The starting design is a nanobody that sits against loops and the end of a helix on its target, a thioredoxin-dependent peroxiredoxin from a Deltaproteobacteria bacterium.

Target sequence: MTLLVAALSFFTGCAEPTPKDSGPATDDTASDTAADTATDTATDTAAPKLIGTPPEAAIDAPEFAAQNRDGAARARGNLLGQPTVMWFFPSADTPGCTIEGCGYRELQSHFDALGVQIVGVGFNPPEDMQAWAVDQSFTYELWTDTDRTLAMTYGAAKRVDQPSPSRITMLLDAEGRLLLEYVGAIDTGTHPGDVLADCEALFGR

Starting design: QVQLVESGGGLVQVGGSLRLSCVVSGSIDNLYLMGWYRQAPGKRREMVADIYRDGSTKYAGSVKGRFTISRDNAKKTSYLQMNNVKPEDTGVYYCRLISSSSYWGQGTQVTVSS

Co-folded model of the target and the binder:
């Protein structure tokens, strides 16, 4: 297993986690019998708990001006037509943000199968986003929140002059409506998988 | 165990009205988002209307102005009032609940006839 935490390990893209097998598997690969995990009738199995939190009120995607990592303009229409995982990150090319971004890269085919787009949003200029994506082999969208509207709307920033957004995630439906928010402490190593599990629960039908 | 039960489906003439109901039974802590989706034969399931816990609503463009979603929290029920129905409204209508989990009803058929 190839580890990379972003501090200058030169592998092609994201590191695989170091296999610290310090918690040897309980032998529970068979602890749940296959019958209990066969959810062929969803009505017979308790629905999985959502990890994100639904909002109290309808929150529509705002009008905004952003740029993708290639400099192309992005606006509200780019959030319509498919659900979006919008993950805000404090700074490109830092260890925590790279762990999270690599998690989304590793799971990208699963999000694609659900028709869900991944959009990372930050305050770095597009050229920094592009360099980070090339270095880590990200192919999903990375947006610069040029007018700070996205960060202010979703609470990733409390002030327009805030130097970096908070690490939060917003899951939007295909109409640009907020379905789940992830605004508590985010574990960058597990969070992309948690978001995928929620997407499966919401969109996998 | 949480269950969503739709009722009120059936045959309705073009231009007519129909009211669907969805009752949530079982132990549930929050009714954050209640909604209605529909699926026509050979098509993907699509959102029709959502109503949030604060009463705010969203509608698909194809039903806006004709359909109204409402909820009665005391009865744990959502309603879809369908007015001026069109043949394109034919399909299976599913209610949805998002709370600590995401739940679907079994569906109720709506058929619009000329």
């Amino acid at each position: 297993m190839t580890l990379l935490v972003a501090a200058l390990s030169f592998f092609t893209g994201c590191a695989e986690p170091t296999p610290k097998d310090s918690g040897p598997a309980t032998d529970d690969t068979a602890s749940d019998t296959a019958a209990d995990t066969a959810t062929d009738t969803a009505t017979d199995t308790a629905a999985p708990k959502l990890i994100g939190t639904p909002p109290e009120a309808a929150i529509d995607a705002p009008e905004f001006a952003a740029q993708n990592r290639d400099g192309a303009a992005r606006a509200r229409g780019n959030l319509l037509g498919q659900p979006t995982v919008m993950w805000f990150f404090p700074s490109a090319d830092t260890p925590g943000c790279t762990i999270e971004g690599c998690g989304y890269r590793e799971l990208q085919s699963h999000f694609d199968a659900l028709g869900v787009q991944i959009v990372g949003v930050g305050f770095n200029p597009p050229e920094d986003m592009q360099a980070w994506a090339v270095d880590q082999s990200f192919t999903y969208e990375l947006w610069t929140d040029t007018d700070r509207t996205l960060a202010m709307t979703y609470g990733a920033a409390k002030r327009v002059d805030q130097p970096s957004p908070s690490r939060i995630t917003m899951l939007l439906d295909a109409e640009g409506r907020l379905l789940l928010e992830y605004v508590g402490a985010i574990d960058t190593g597990t969070h992309p998988g948690d978001v995928l599990a929620d997407c499966e629960a919401l969109f996998g039908r | 165990q949480v269950q969503l039960v739709e009722s009120g489906g059936g045959l309705v003439q073009v231009g007519g009205s129909l009211r669907l109901s969805c009752v949530v039974s079982g132990s549930i802590d929050n009714l954050y988002l209640m909604g209605w989706y529909r699926q026509a034969p050979g098509k993907r399931r699509e959102m029709v209307a959502d109503i949030y816990r604060d009463g705010s609503t969203k509608y698909a463009g194809s039903v806006k102005g004709r359909f109204t979603i409402s909820r009665d929290n005391a009865k744990k029920t959502s309603y879809l009032q369908m007015n001026n129905v069109k043949p394109e409204d034919t399909g299976v209508y599913y209610c949805r609940l998002i709370s600590s989990s995401s739940y679907w009803g079994q569906g109720t058929q709506v058929t619009v006839s000329s």

All structures and outcomes here are computed and would need experimental confirmation. Numbering is sequential along each chain, and residues are the binder's unless marked as the target's.

Tyr32 in CDR1 rests on target Pro54. CDR2 lies along target Pro55 to Asp60, forming salt bridges through Arg53 and Lys58. CDR3 reaches target Ala47, Pro48, Leu50 and the helix residue Leu202.

## Round 1

With serine in place of Arg53, isoleucine in place of Arg96 and phenylalanine in place of both Ile98 and Ser100, would the complex be more or less stable?

Far less stable, by prediction. The original residues supply a salt bridge to target Glu56, packing against target Pro54 and Leu202, and hydrogen bonds to the target backbone. The variant cannot be placed reliably, and no single replacement can be blamed.

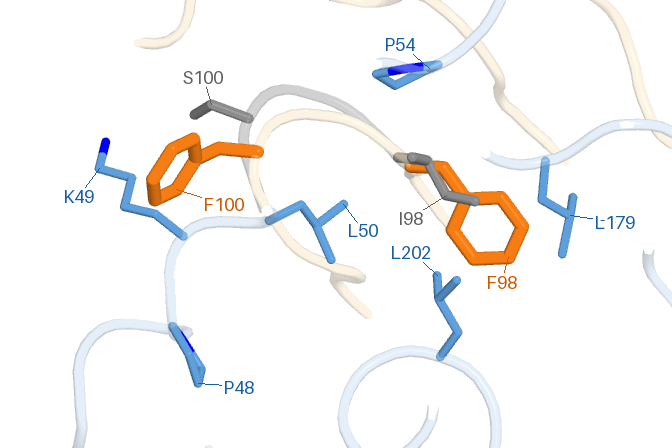
Phenylalanine in place of Ile98 and Ser100 near target Leu50, Pro54 and Leu202, with old side chains gray, new ones orange and target residues blue. Throughout, dashed lines are the polar contacts of just the one model drawn; some don't hold up in repeat predictions, and the text doesn't count them.

## Round 2

What consequence do alanine in place of Ser99, threonine in place of Ser101 and valine in place of Ser102 have for binding?

Predicted binding becomes stronger, and this becomes the working design. Positions 99 and 101 keep their contacts, while Val102 nestles against target Leu50, Ala201 and Leu202, which serine only grazes. Covering that nonpolar patch plausibly outweighs a lost Arg96 hydrogen bond, though valine is not tested alone.

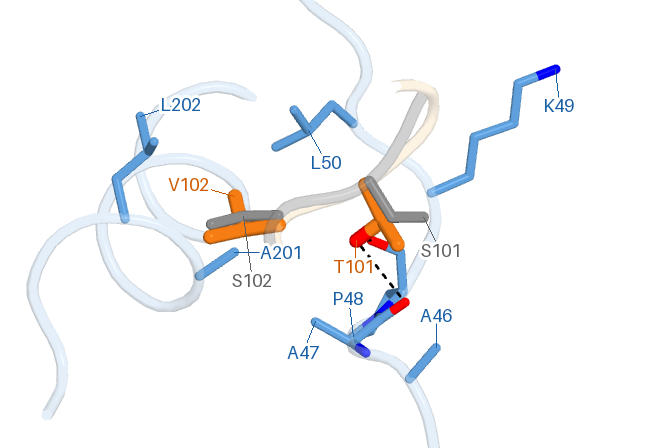
Threonine in place of Ser101 and valine in place of Ser102, near target Ala47, Leu50 and Leu202.

## Round 3

Should I expect phenylalanine in place of Tyr52 to leave binding intact, or change it?

Expect a change for the worse. In the working design, Tyr52 hydrogen-bonds to the backbone of target Leu178. Phenylalanine lacks the hydroxyl and trades target Pro55 and Glu56 for target Arg177, while binder Asp54 loses its backbone bond to target Glu56. The missing hydrogen bonds probably explain the cost.

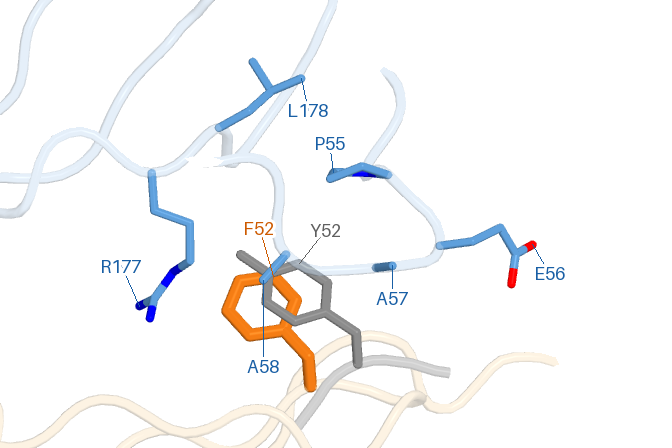
Phenylalanine in place of Tyr52, near target Glu56, Arg177 and Leu178.

## Round 4

How is the thermodynamic favorability of binding affected by glycine in place of Arg53?

It drops sharply in the model. The salt bridge to target Glu56 disappears, the binder shifts, and Tyr52 and Asp54 also lose their hold on that glutamate. Arg53 appears to anchor CDR2 in this pose, and glycine may loosen the loop too.

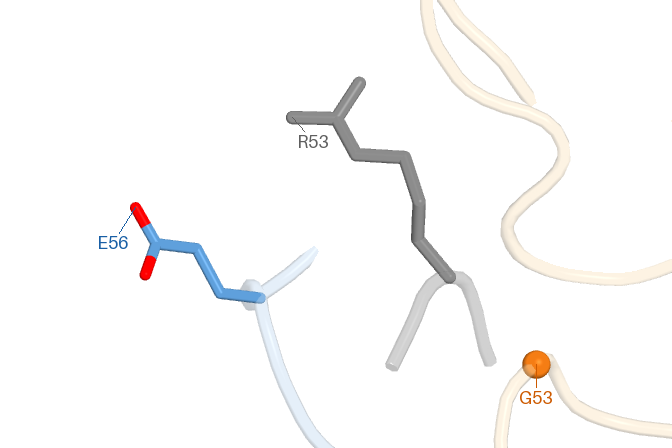
Glycine in place of Arg53, near target Glu56.

## Round 5

Would phenylalanine in place of Tyr52, asparagine in place of Lys58 and leucine in place of both Ile98 and Val102 make the complex more or less stable?

More stable, as computed, and all four carry forward. The binder shifts, bringing Phe52 and Leu98 onto target Leu179 and letting Tyr32 hydrogen-bond to the backbone of target Leu178. Position 58 exchanges its salt bridge with target Asp60 for a hydrogen bond to target Glu175. Arg53 loses its salt bridge, and Leu102 keeps valine's partners.

Phenylalanine, harmful alone, may be acceptable here because Tyr32 takes over the bond Tyr52 gives up.

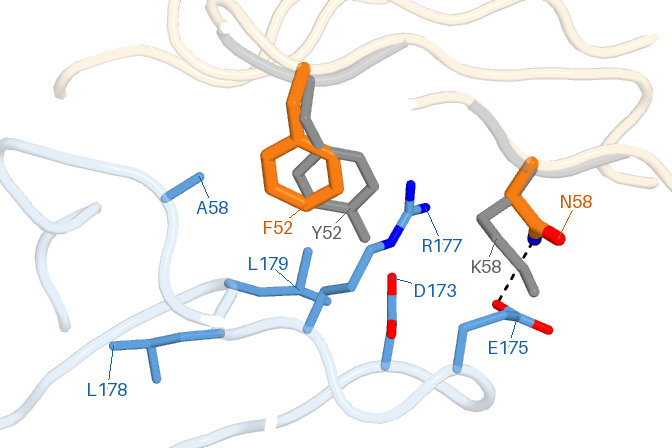
Phenylalanine in place of Tyr52 and asparagine in place of Lys58, near target Glu175, Arg177 and Leu179.

## Round 6

What happens to binding with methionine in place of Asn30, glutamate in place of Asp50, tryptophan in place of Phe52 and isoleucine in place of Thr101?

Predicted binding becomes much weaker, with no dependable pose. In the working design, Asp50 pairs with target Arg177, which binder Phe52 also touches. Enlarging both could crowd that spot, though the other replacements may contribute.

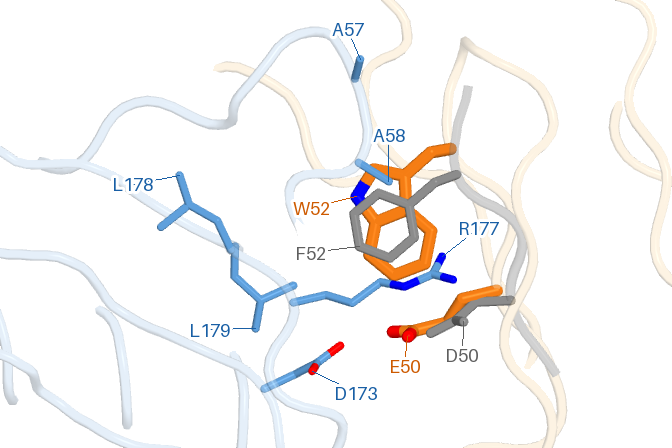
Glutamate in place of Asp50 and tryptophan in place of Phe52, near target Arg177 and Leu179.

## Round 7

Should I expect binding to change with isoleucine in place of both Tyr32 and Arg96, and tryptophan in place of Asn58?

Yes, expect it to be far worse. In the working design, Tyr32, Asn58 and Arg96 hydrogen-bond to target Leu178, Glu175 and Leu202 respectively. Largely nonpolar substitutes probably forfeit those bonds, but the variant's placement is too uncertain to tell.

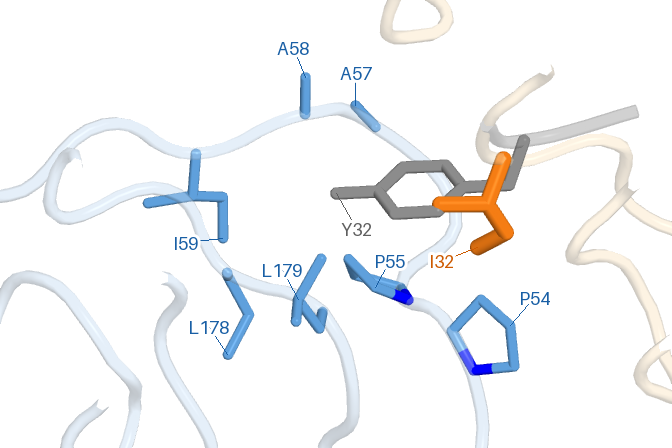
Isoleucine in place of Tyr32, near target Pro54 and Leu178.

## Round 8

How does phenylalanine in place of Tyr32 affect the favorability of binding?

Computed favorability goes down. The ring stays on target Pro54 and Pro55 but loses the bond to target Leu178 and contact with target Ala58 and Leu179. Only the hydroxyl is removed, suggesting that it seats the ring between these target segments.

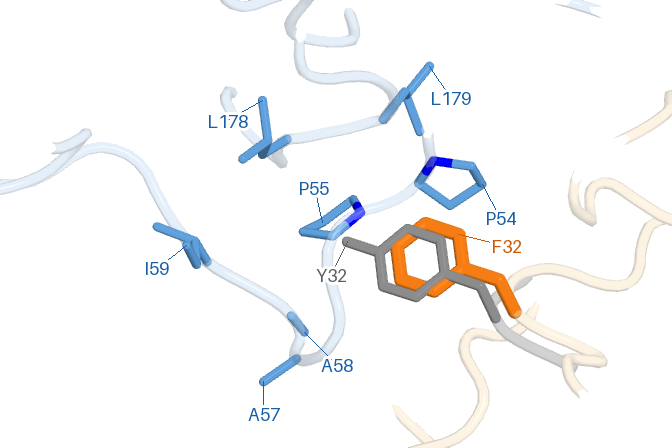
Phenylalanine in place of Tyr32, near target Pro54, Pro55 and Leu178.

## Round 9

If the binder takes glycine in place of Tyr32, lysine in place of Arg53 and tyrosine in place of Arg96, is the complex more or less stable?

Much less stable in the model, which finds no convincing arrangement. Glycine removes a well-packed ring, and the arginines' hydrogen bonds to the backbone of target Glu56 and Leu202 are also at risk. These effects cannot be separated.

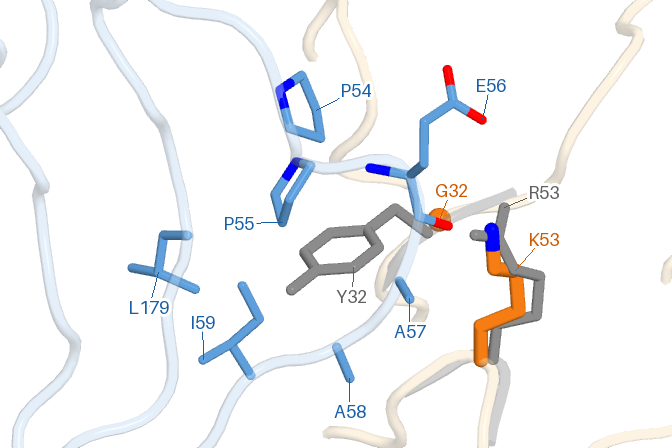
Glycine in place of Tyr32 and lysine in place of Arg53, near target Pro54 and Glu56.

## Round 10

What do isoleucine in place of Phe52, serine in place of Asp54 and tryptophan in place of both Leu98 and Leu102 do to binding?

They greatly weaken predicted binding and leave the pose unresolved. Both leucines lie against target Leu202, where two tryptophans may not fit. Removing the ring from target Arg177 and Leu179 could add to the damage.

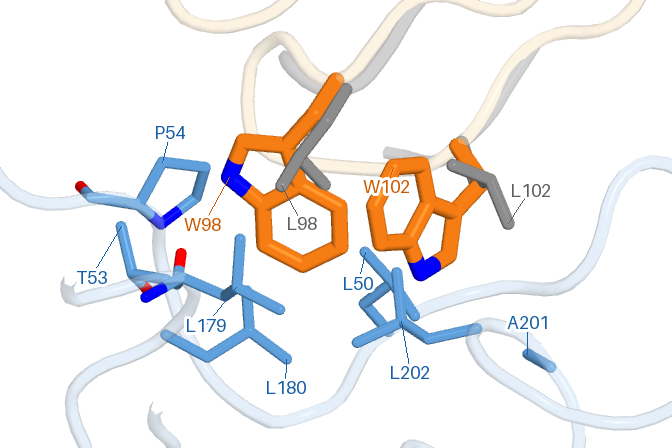
Tryptophan in place of Leu98 and Leu102, near target Leu50, Leu179 and Leu202.

## Round 11

Should binding stay intact with serine in place of Thr57, lysine in place of Arg96, tyrosine in place of Leu98 and methionine in place of Ser100?

No, it is predicted to be far worse. Thr57 and Ser100 only brush the target, so suspicion falls on disturbing Leu98's nonpolar packing and Arg96's bond to target Leu202. No trustworthy structure confirms this.

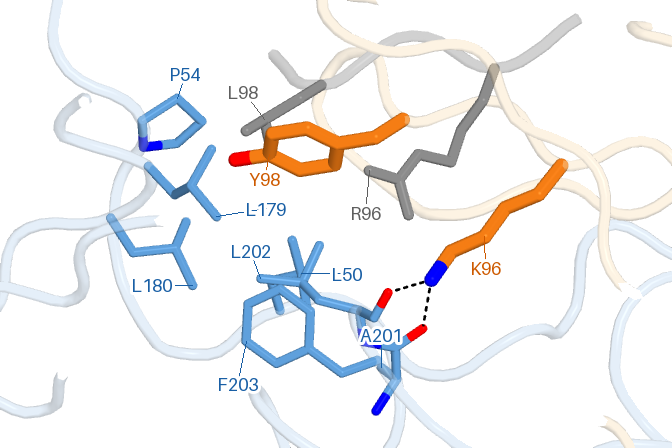
Lysine in place of Arg96 and tyrosine in place of Leu98, near target Pro54 and Leu202.

## Round 12

How is the favorability of binding affected by phenylalanine in place of Leu102?

It falls steeply in the prediction, and no clear pose remains. Leucine fits against target Leu50, Ala201 and Leu202, as valine does. The patch seems to accept branched aliphatic side chains but not a larger, rigid ring.

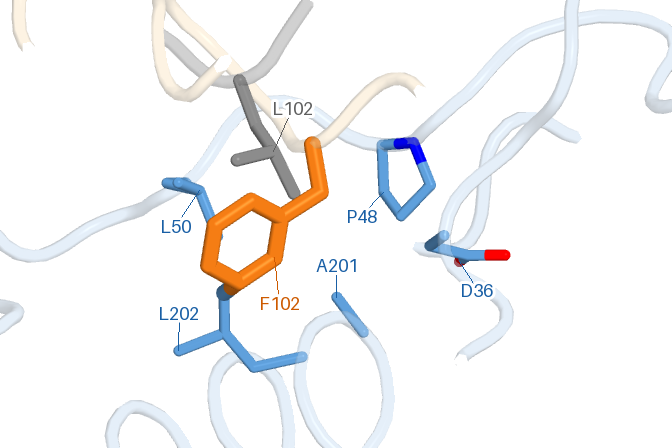
Phenylalanine in place of Leu102, near target Leu50, Ala201 and Leu202.

## Round 13

With arginine in place of Asp50, would the complex be more or less stable?

Far less stable, as modelled, with no reliable placement. Asp50 forms a salt bridge with target Arg177, so reversing its charge probably turns attraction into repulsion while adding bulk.

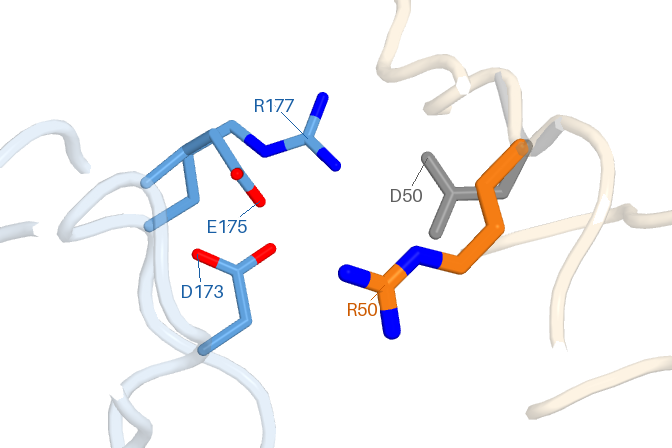
Arginine in place of Asp50, near target Asp173 and Arg177.

## Round 14

What follows for binding from isoleucine in place of Tyr32, tryptophan in place of Phe52 and phenylalanine in place of both Arg96 and Thr101?

Predicted binding becomes far weaker. Tyr32, Arg96 and Thr101 all hydrogen-bond to the target backbone, which the substituted side chains cannot do, and tryptophan may crowd target Arg177. Without a settled pose, the cause stays uncertain.

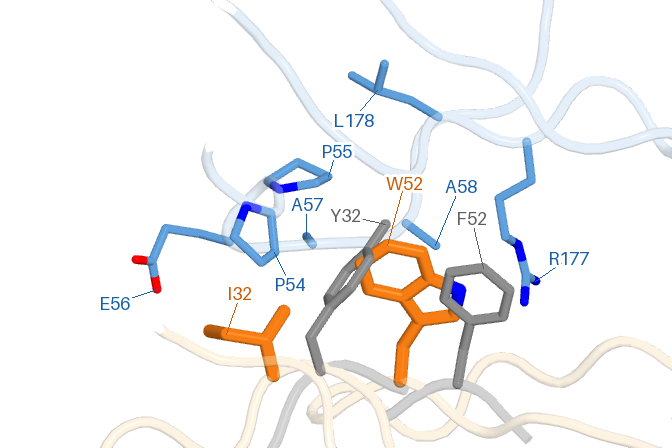
Isoleucine in place of Tyr32 and tryptophan in place of Phe52, near target Pro54, Arg177 and Leu178.

## Round 15

Should I expect tryptophan in place of Arg53 to leave binding intact, or change it?

Expect it to worsen. A hydrogen bond to the backbone of target Glu56 gives way to packing on target Ala57, and binder Tyr32 slips off target Ala58. The new packing apparently fails to compensate, even with Leu102 reaching target Pro48.

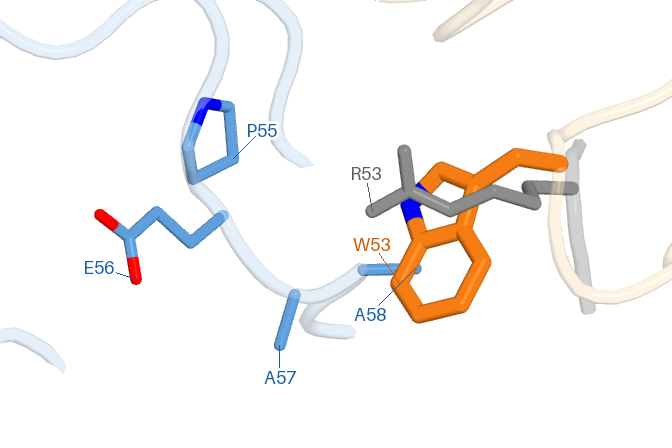
Tryptophan in place of Arg53, near target Glu56 and Ala57.

## Round 16

How does the favorability of binding respond to serine in place of Asn30, valine in place of Arg53, arginine in place of Ser56 and glycine in place of Thr101?

It is predicted to be about the same, and the working design stays. Hydrogen bonds to the backbone of target Glu56 and Pro48 vanish, while binder Arg56 gains a salt bridge with target Asp60. Gains and losses may cancel.

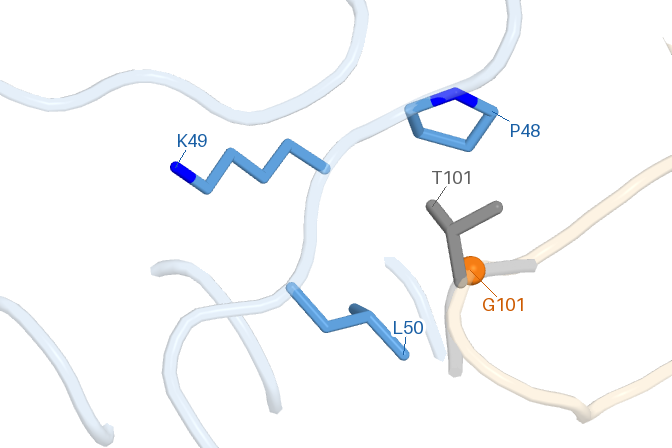
Glycine in place of Thr101, near target Pro48 and Leu50.

## Round 17

If the binder takes tyrosine in place of Ser56, is the complex more or less stable?

More stable, by prediction, and tyrosine joins the working design. Serine scarcely reaches target Arg177, whereas the ring lies against it, and binder Asp54 gains a salt bridge to the same arginine. Enclosing it probably outweighs Asn58's lost packing on target Glu175.

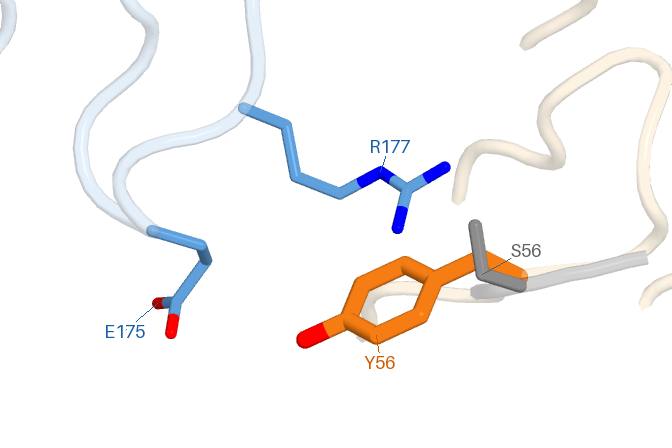
Tyrosine in place of Ser56, near target Glu175 and Arg177.

## Round 18

What consequence do valine in place of Tyr32, tyrosine in place of Phe52 and tryptophan in place of Tyr103 have for binding?

Computed binding becomes much weaker, with no credible pose. Tyr103 has no lasting target contact, so the likelier causes are losing Tyr32's ring and hydroxyl or adding a hydroxyl beside target Arg177 and Leu179.

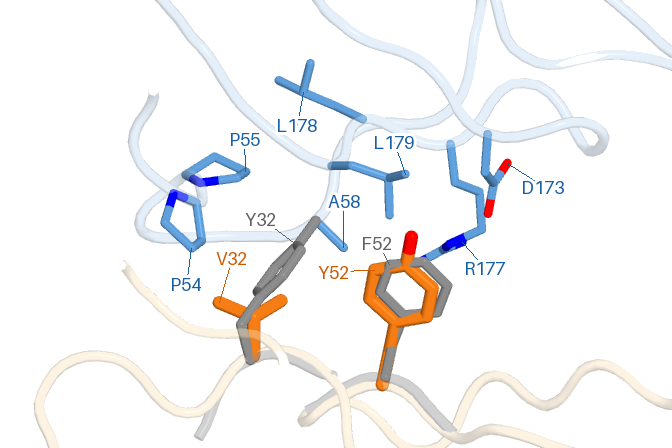
Valine in place of Tyr32 and tyrosine in place of Phe52, near target Pro54, Arg177 and Leu179.

## What the target wants

The best design comes from round 17, carries the changes accumulated in rounds 2 and 5, and is predicted to bind far better than the start.

Final design: QVQLVESGGGLVQVGGSLRLSCVVSGSIDNLYLMGWYRQAPGKRREMVADIFRDGYTNYAGSVKGRFTISRDNAKKTSYLQMNNVKPEDTGVYYCRLLASTLYWGQGTQVTVSS

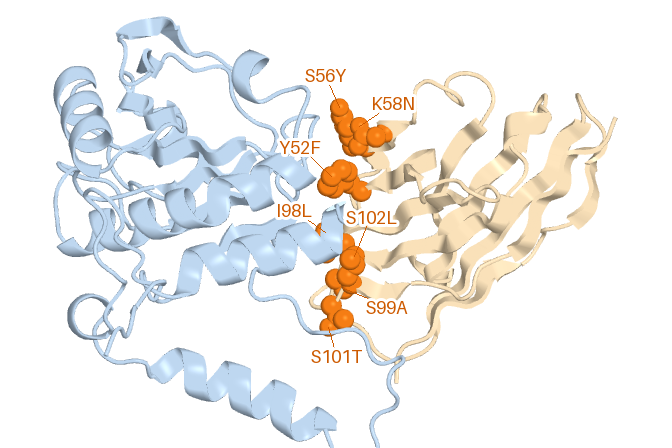
The final complex, with the target pale blue, the binder pale orange and side chains that differ from the start as orange spheres.

The predictions favor tyrosine at position 32, its ring on target Pro54 and Pro55 and its hydroxyl at the backbone of target Leu178. They favor moderate aliphatic side chains such as leucine at 98 and 102, covering the nonpolar surface around target Leu179 and Leu202. Around target Arg177, they prefer aromatic and acidic binder residues: Phe52, Tyr56, Asp50 and Asp54.

Arg96, bonded to the backbone of target Leu202, seems worth keeping: every variant replacing it fares far worse, although none isolates it. The predictions discourage phenylalanine at 102, arginine at 50, glycine or tryptophan at 53, and losing the hydroxyl at 32.